Reshaping a minibinder for a bacterial RNase P protein

The surface covered by this 63-residue helical minibinder lay on the protein component of bacterial ribonuclease P. It took in a loop and helix near the N-terminus, a short strand, and a stretch rich in lysine and arginine. Every structure and binding outcome here was computed, not measured.

Target: MFVSLRSPADFLAVYRTGTRSRKGGLLVIQAKRDDGIPRLGFVAGKKVGNAVQRNRAKRRMREAARRVDLPSGFDIVLVATAEVNDAAFPTLVDWLSDLLEANRMKIEGKRS

Starting binder: SLPEEMRRFLKSEELIKKLKELKKYETVEEILELFRKVAEAMFNDEEQIEESVEIVKRNLKLV

In silico complex, binder last:
């Protein structure tokens, strides 16, 4: 369960400070905040295509986010390239799942 | 054309304060690239994206 990340300022904070991982056509950036339901934003730029293709990529990423466990207390931004629209939906879900795990390991990782 | 709420944010004291802080450490080009990603999150329409970035570019000249 998640809600939309709606504030431009909150998006900017995630981009500046977030932990990020990249796989296939998907980039996942996440930043810790206090508590609560995860807030998600979806980015699809010119590399994805025209406005229709960008909206489609955002819809596909949003649906994939409904299929995975999202960490509470995070603001999360998903960023697409054109490959998001080309991937089979199960592949997109797998990318997202793997990237959330990669970010979790970075955030919870052992520091020397 | 941009929604009025977004236009007000782009000219707000909050954003101007953040732009002043960013200019201490980042180039104008770096700031605009970052803000383009924010605009891409908010809009699908290229004209709205470009208008948002142009407003920030203009504000960066003022700070």
């Amino acid at each position: 369960m998640f809600v939309s990340l709606r504030s431009p300022a909150d998006f900017l904070a995630v981009y500046r400070t977030g932990t990020r991982s990249r796989k296939g056509g998907l980039l996942v950036i996440q930043a810790k905040r206090d508590d609560g339901i995860p807030r998600l934003g979806f980015v699809a730029g010119k590399k994805v295509g025209n406005a229709v293709q960008r909206n489609r990529a955002k819809r596909r990423m949003r649906e994939a986010a409904r299929r995975v466990d999202l960490p509470s207390g995070f603001d999360i931004v998903l960023v697409a390239t054109a490959e998001v629209n080309d991937a089979a939906f199960p592949t997109l879900v797998d990318w997202l799942s793997d990237l959330l795990e990669a970010n979790r390991m970075k955030i919870e990782g052992k520091r020397s | 054309s941009l929604p009025e709420e977004m236009r007000r944010f782009l000219k707000s004291e909050e954003l101007i304060k953040k732009l002043k802080e960013l200019k201490k450490y980042e180039t104008v080009e770096e700031i605009l690239e970052l803000f383009r990603k924010v605009a891409e999150a908010m809009f699908n329409d290229e004209e709205q994206i470009e208008e948002s970035v142009e407003i920030v570019k203009r504000n960066l000249k003022l700070v």

Round 1 made two substitutions, E5Y in the binder's first helix and K18I in its second. The starting design, the initial baseline, had no reliable placement from which to read contacts. The binder with both was predicted to outbind it by a wide margin and became the baseline. Tyr5 rested on target Pro8, and Ile18 on target Leu12. Trading charged side chains for greasier ones probably suited this nonpolar patch, though neither could be credited alone.

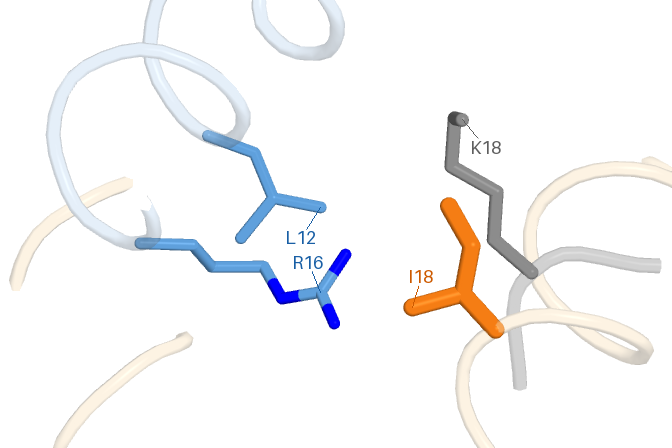
K18I near target Leu12 and Arg16, with the old side chain gray, the new one orange and target residues blue. In every panel, a dashed line is a polar contact in that particular model; the text goes by what most predictions agree on, which may be fewer bonds.

Round 2 paired M6L with F9Y in the first helix, where both old residues touched target Pro8 and Phe9 also met target Ala9. Given this pair, the binder was expected to bind much worse, and the baseline stood. Leu6 made no lasting contact, Tyr9 kept only Pro8, and the binder's Tyr5 came off that proline. Poorer coverage of the patch was a plausible cause.

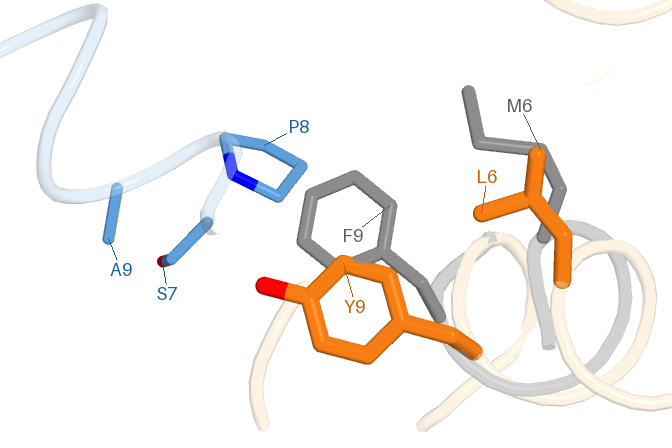
M6L and F9Y near target Ser7, Pro8 and Ala9, with the old binder overlaid on the new pose.

Round 3 tried N44D in the loop after the third helix. Asn44 hydrogen-bonded to the target's Arg54, Asn55 and Lys58. Relative to the baseline, the substitution left predicted complex formation about the same, and it was not kept. Asp44 retained the bond to Asn55 and formed a salt bridge with Lys58, perhaps offsetting the lost bond to Arg54.

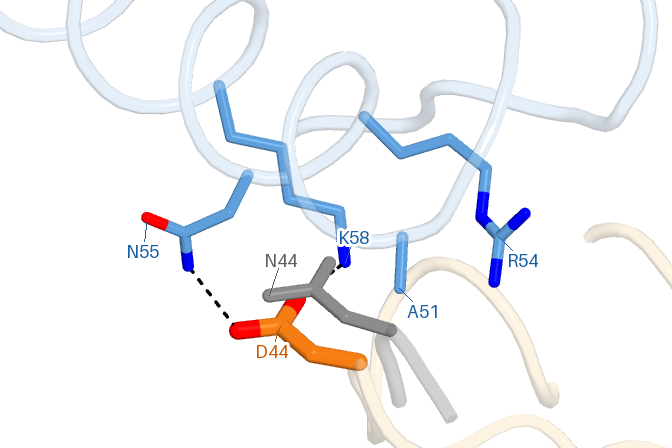
N44D among target Ala51, Arg54, Asn55 and Lys58.

Round 4 introduced L22F in the second helix, where Leu22 grazed target Arg16. This binder was predicted to underperform the baseline and was dropped. Phe22 lay more fully against Arg16, and the binder's Met42 gained target Phe11, so the contacts did not explain the decline.

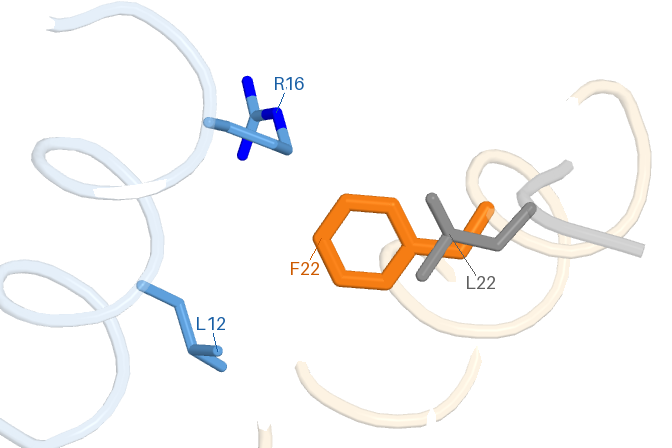
L22F beside target Leu12 and Arg16.

Round 5 combined M6I with E40I in the third helix. Met6 touched target Pro8, while Glu40 lay against target Gly45 and made a backbone hydrogen bond with target Lys58. With these substitutions, much weaker binding was expected, and neither was kept. The binder could no longer be placed reliably. Isoleucine branches close to the backbone and may have fitted poorly at either site.

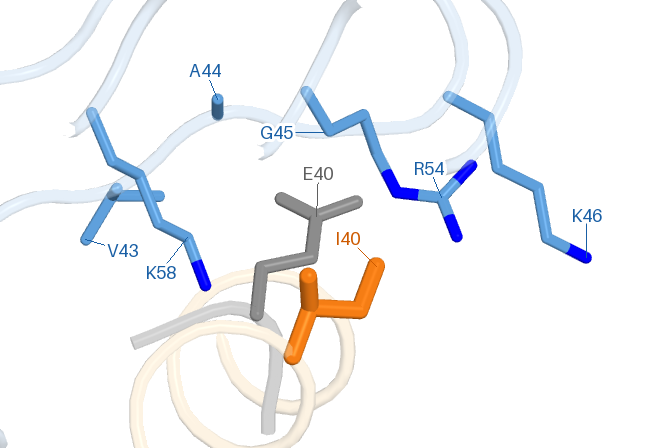
E40I near target Gly45, Lys46 and Lys58.

Round 6 changed the same Glu40 on its own, with E40R. Against the baseline, this was predicted to strongly disfavor the complex and was discarded. The model again gave no dependable arrangement. A long, positive side chain was probably ill suited to the neighborhood of the target's Lys46 and Lys58.

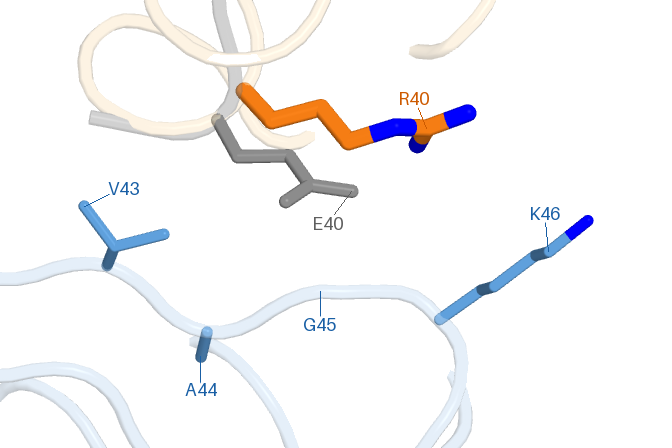
E40R beside target Val43, Ala44, Gly45 and Lys46.

Round 7 tested I49K in the fourth helix, where Ile49 only brushed target Arg54. The variant fell far short of the baseline in predicted binding and was set aside. Its position on the target became uncertain. So light an original contact explained little, and the isoleucine may have mattered more to the binder's own fold.

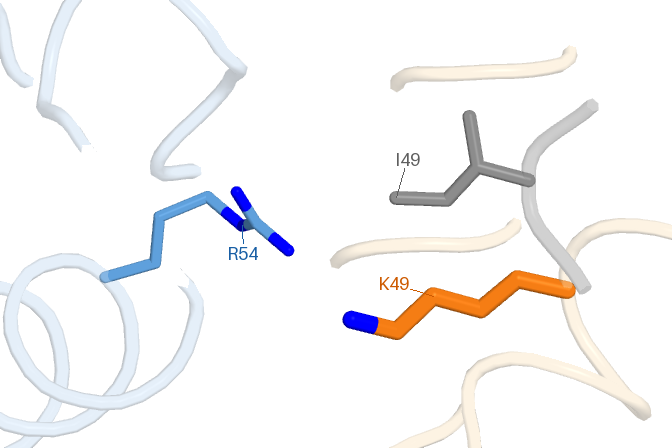
I49K near target Arg54.

Round 8 brought E50D, shortening a fourth-helix residue that formed a salt bridge with target Lys46. Given this substitution, the binder was expected to bind about as before, and the baseline stayed. Asp50 held no consistent contact, which suggested that the bridge contributed little.

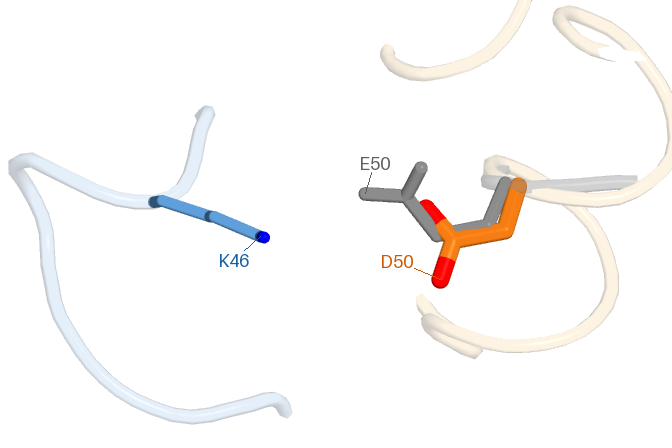
E50D near target Lys46.

Round 9 joined I18V to N44S. Ile18 touched target Leu12, and Asn44 bonded to the target's Arg54, Asn55 and Lys58. Compared with the baseline, the pair was predicted to disfavor the complex and was rejected. Val18 met target Arg16 instead, and Ser44 kept only the bond to Asn55. Either smaller side chain could have lacked the necessary reach.

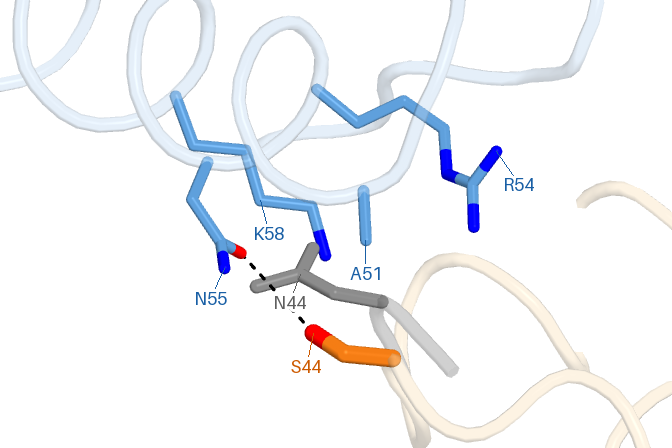
N44S among target Ala51, Arg54, Asn55 and Lys58.

Round 10 returned to Ile49, at the fringe of target Arg54, with I49L. This binder was predicted to trail the baseline badly and was not kept. No trustworthy pose emerged. Since leucine is uncharged and the same size as isoleucine, the position seemed to depend on side-chain shape, possibly for seating the fourth helix.

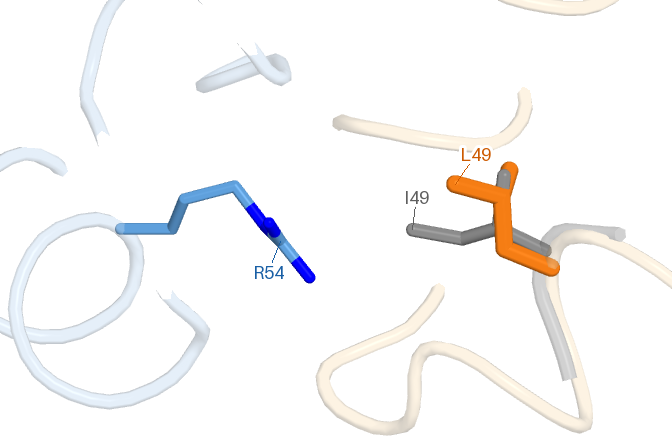
I49L near target Arg54, with the variant overlaid on the earlier design's pose.

Round 11 made L2Y near the binder's N-terminus, where Leu2 had no regular contact with the target. Given the tyrosine, the binder was expected to bind better, and it became the baseline. Tyr2 hydrogen-bonded to the backbone of target Leu5 and leaned on target Arg6. The binder's Tyr5 shifted from target Pro8 to Arg6, and its Ala41 gained a backbone hydrogen bond with target Lys58. Tyrosine likely suited the target's N-terminal loop by offering both a flat ring and a hydroxyl.

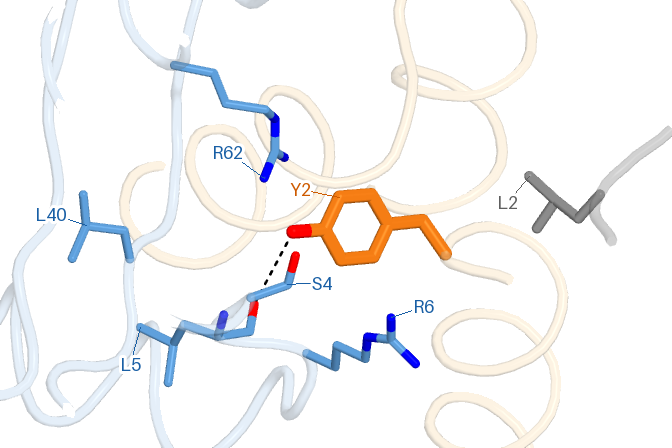
L2Y near target Ser4, Leu5 and Arg6, with the old binder overlaid on the new pose.

Round 12 tried M42L at the end of the third helix, where Met42 touched the target's Pro8 and Phe11. Relative to the baseline, this was predicted to weaken the complex sharply and was dropped. Leu42 reached only Pro8, the binder's Tyr2 and Tyr5 lost their hydrogen bonds to the target, and its Arg36 came close to the like-charged target Lys46. The shorter, forked side chain may have unsettled the whole fit.

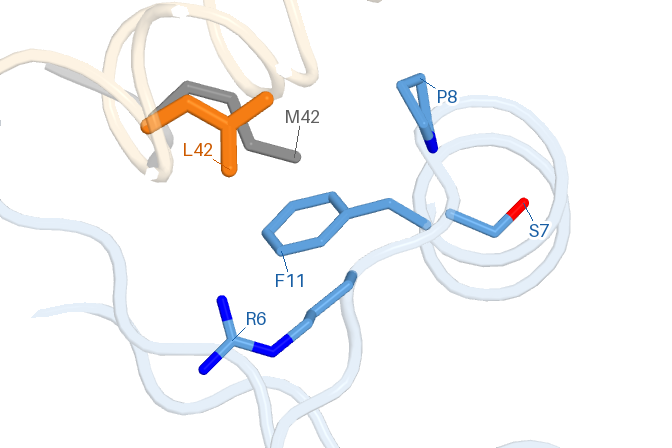
M42L beside target Arg6, Pro8 and Phe11.

Round 13 repeated N44D on the newer baseline, where Asn44 nestled against the target's Ala51, Arg54 and Asn55 and bonded to Arg54, Asn55 and Lys58. This time the variant was predicted to underperform, and Asn44 stayed. Asp44 bonded to Arg54 and Asn55 and made a salt bridge with Lys58, but the close packing was gone. The asparagine now fitted more snugly than in round 3, so there was perhaps more to lose.

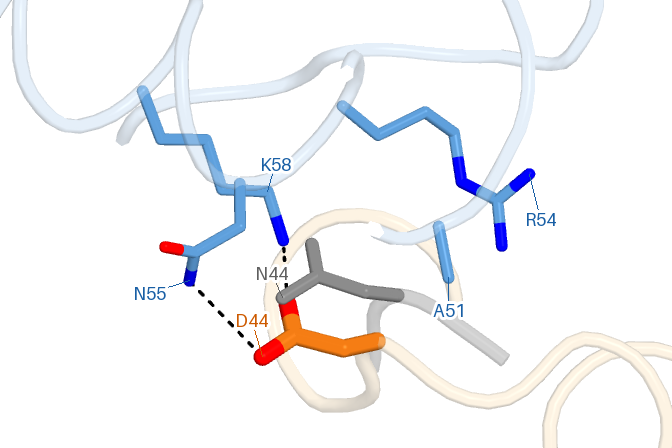
N44D with target Ala51, Arg54, Asn55 and Lys58.

Round 14 tested E46M in the fourth helix. Glu46 lay against target Lys46 and formed a salt bridge with target Arg54. With methionine there, the binder was expected to bind worse, and the baseline held. Met46 touched both residues but could not pair with their charges, a likely cost, and the binder's Asn44 packed less fully.

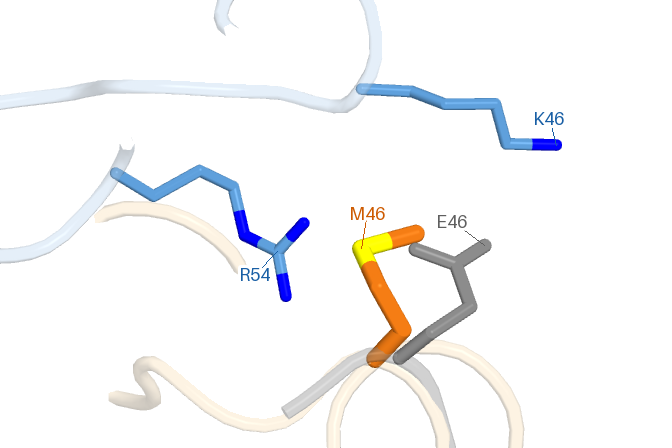
E46M beside target Lys46 and Arg54.

Round 15 revisited Met42, still against the target's Pro8 and Phe11, with M42F. Compared with the baseline, this was predicted to strongly favor the complex, and it was carried forward. Phe42 lay against the target's Arg6 and Pro8, while the binder's Val38 picked up Phe11. A broad ring probably filled this space better than methionine or leucine.

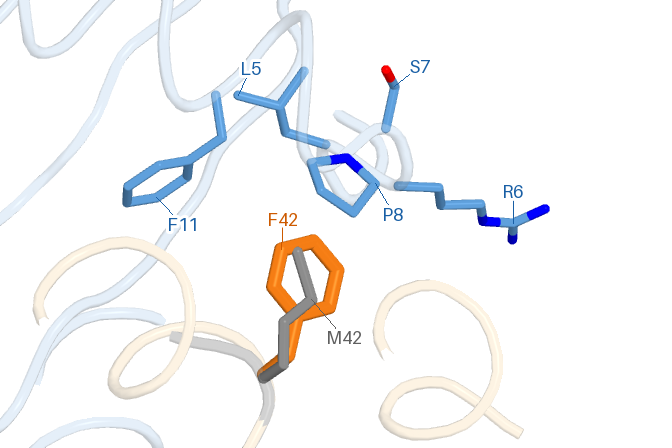
M42F among target Leu5, Arg6, Pro8 and Phe11.

Round 16 combined Y2L with N44D. Tyr2 engaged the target's Leu5 and Arg6, and Asn44 its Ala51, Arg54, Asn55 and Lys58. The binder with both was predicted to fall well below the baseline and was discarded. Leu2 lost hold of the target, while Asp44 again traded packing for a salt bridge. Both losses probably counted, in line with rounds 11 and 13.

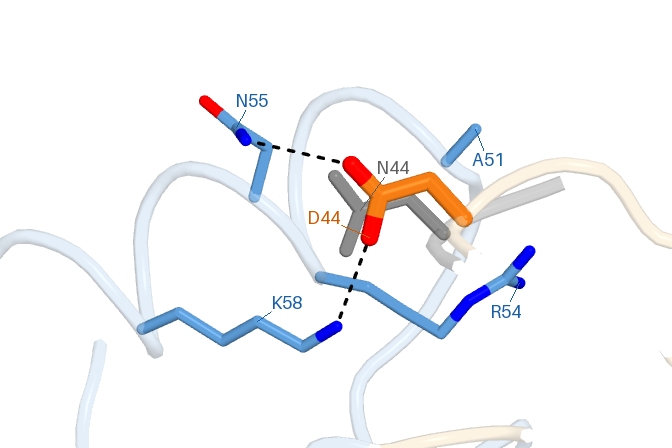
N44D near target Ala51, Arg54, Asn55 and Lys58.

Round 17 made Y5A, removing a ring that rested on target Arg6. Given alanine, the binder was expected to bind worse, so Tyr5 remained. Ala5 only skimmed the target's Arg6 and Pro8, and the binder's Tyr2 lost its bond to target Leu5. The ring at position 5 may have helped position its neighbor.

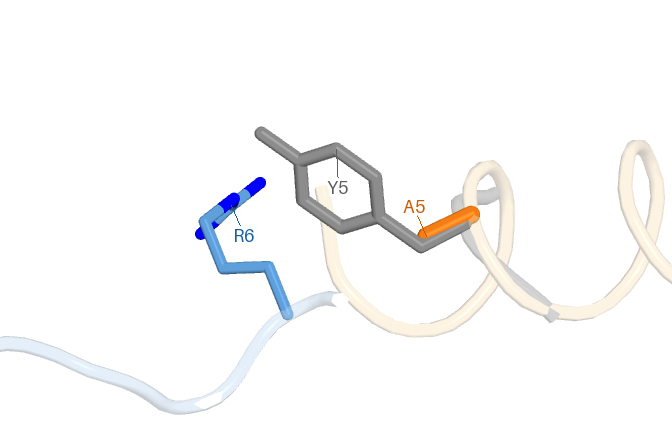
Y5A beside target Arg6.

Round 18 paired Y5Q with E46L. Tyr5 touched target Arg6, and Glu46 now formed salt bridges with the target's Lys46 and Arg54. Relative to the baseline, the pair was predicted to disfavor the complex and was not adopted. Gln5 still met Arg6, but the binder's Tyr2 again lost its hydrogen bond, and Leu46 merely touched Lys46. Either the missing ring or the missing charge could have been responsible.

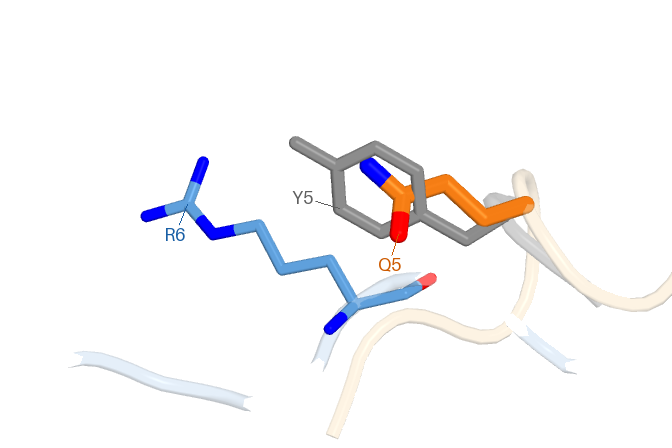
Y5Q beside target Arg6.

Round 19 tried E40P, where Glu40 lay against target Gly45 and made its backbone bond with target Lys58. This binder was predicted to roughly match the baseline, which was retained. Pro40 preserved both contacts, while others shifted elsewhere. The negative charge therefore seemed dispensable, at least when the replacement was compact.

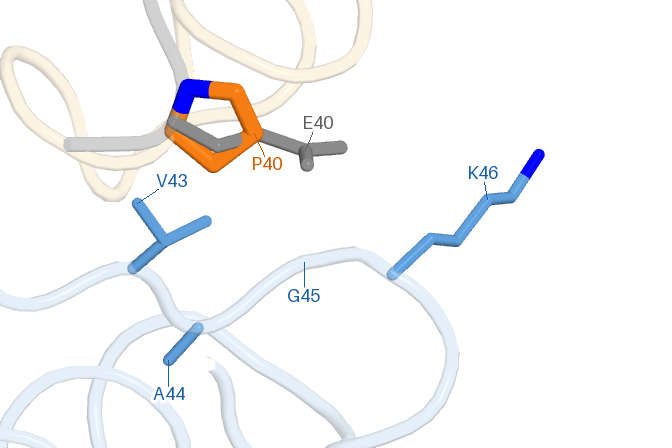
E40P beside target Val43, Ala44, Gly45 and Lys46.

The best design was the one from round 15, carrying L2Y, E5Y, K18I and M42F. It had a confidently modelled interface and was predicted to bind far better than the start.

Final binder: SYPEYMRRFLKSEELIKILKELKKYETVEEILELFRKVAEAFFNDEEQIEESVEIVKRNLKLV

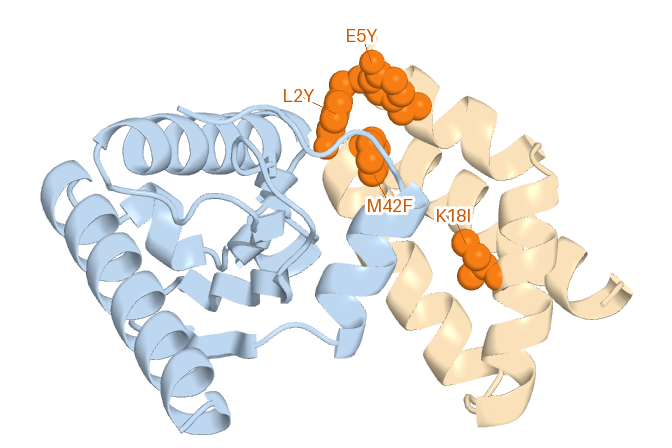
The final complex, with the target pale blue, the binder pale orange and side chains that differ from the start as orange spheres.

For this target, the predictions favored aromatic side chains around its Leu5, Arg6 and Pro8: tyrosines at binder positions 2 and 5, and phenylalanine at 42. The binder's nonpolar Met6, Phe9, Ile18, Leu34, Phe35 and Val38 covered the target helix from Pro8 to Arg16, although none was tested alone.

At the basic patch around the target's Lys46, Arg54 and Lys58, the predictions favored polar partners: asparagine at binder position 44, glutamate at 46, and backbone hydrogen bonds from residues 40, 41 and 43. They argued against arginine at 40, leucine at 42, phenylalanine at 22, a nonpolar residue at 46, and replacing Ile49 with either lysine or leucine.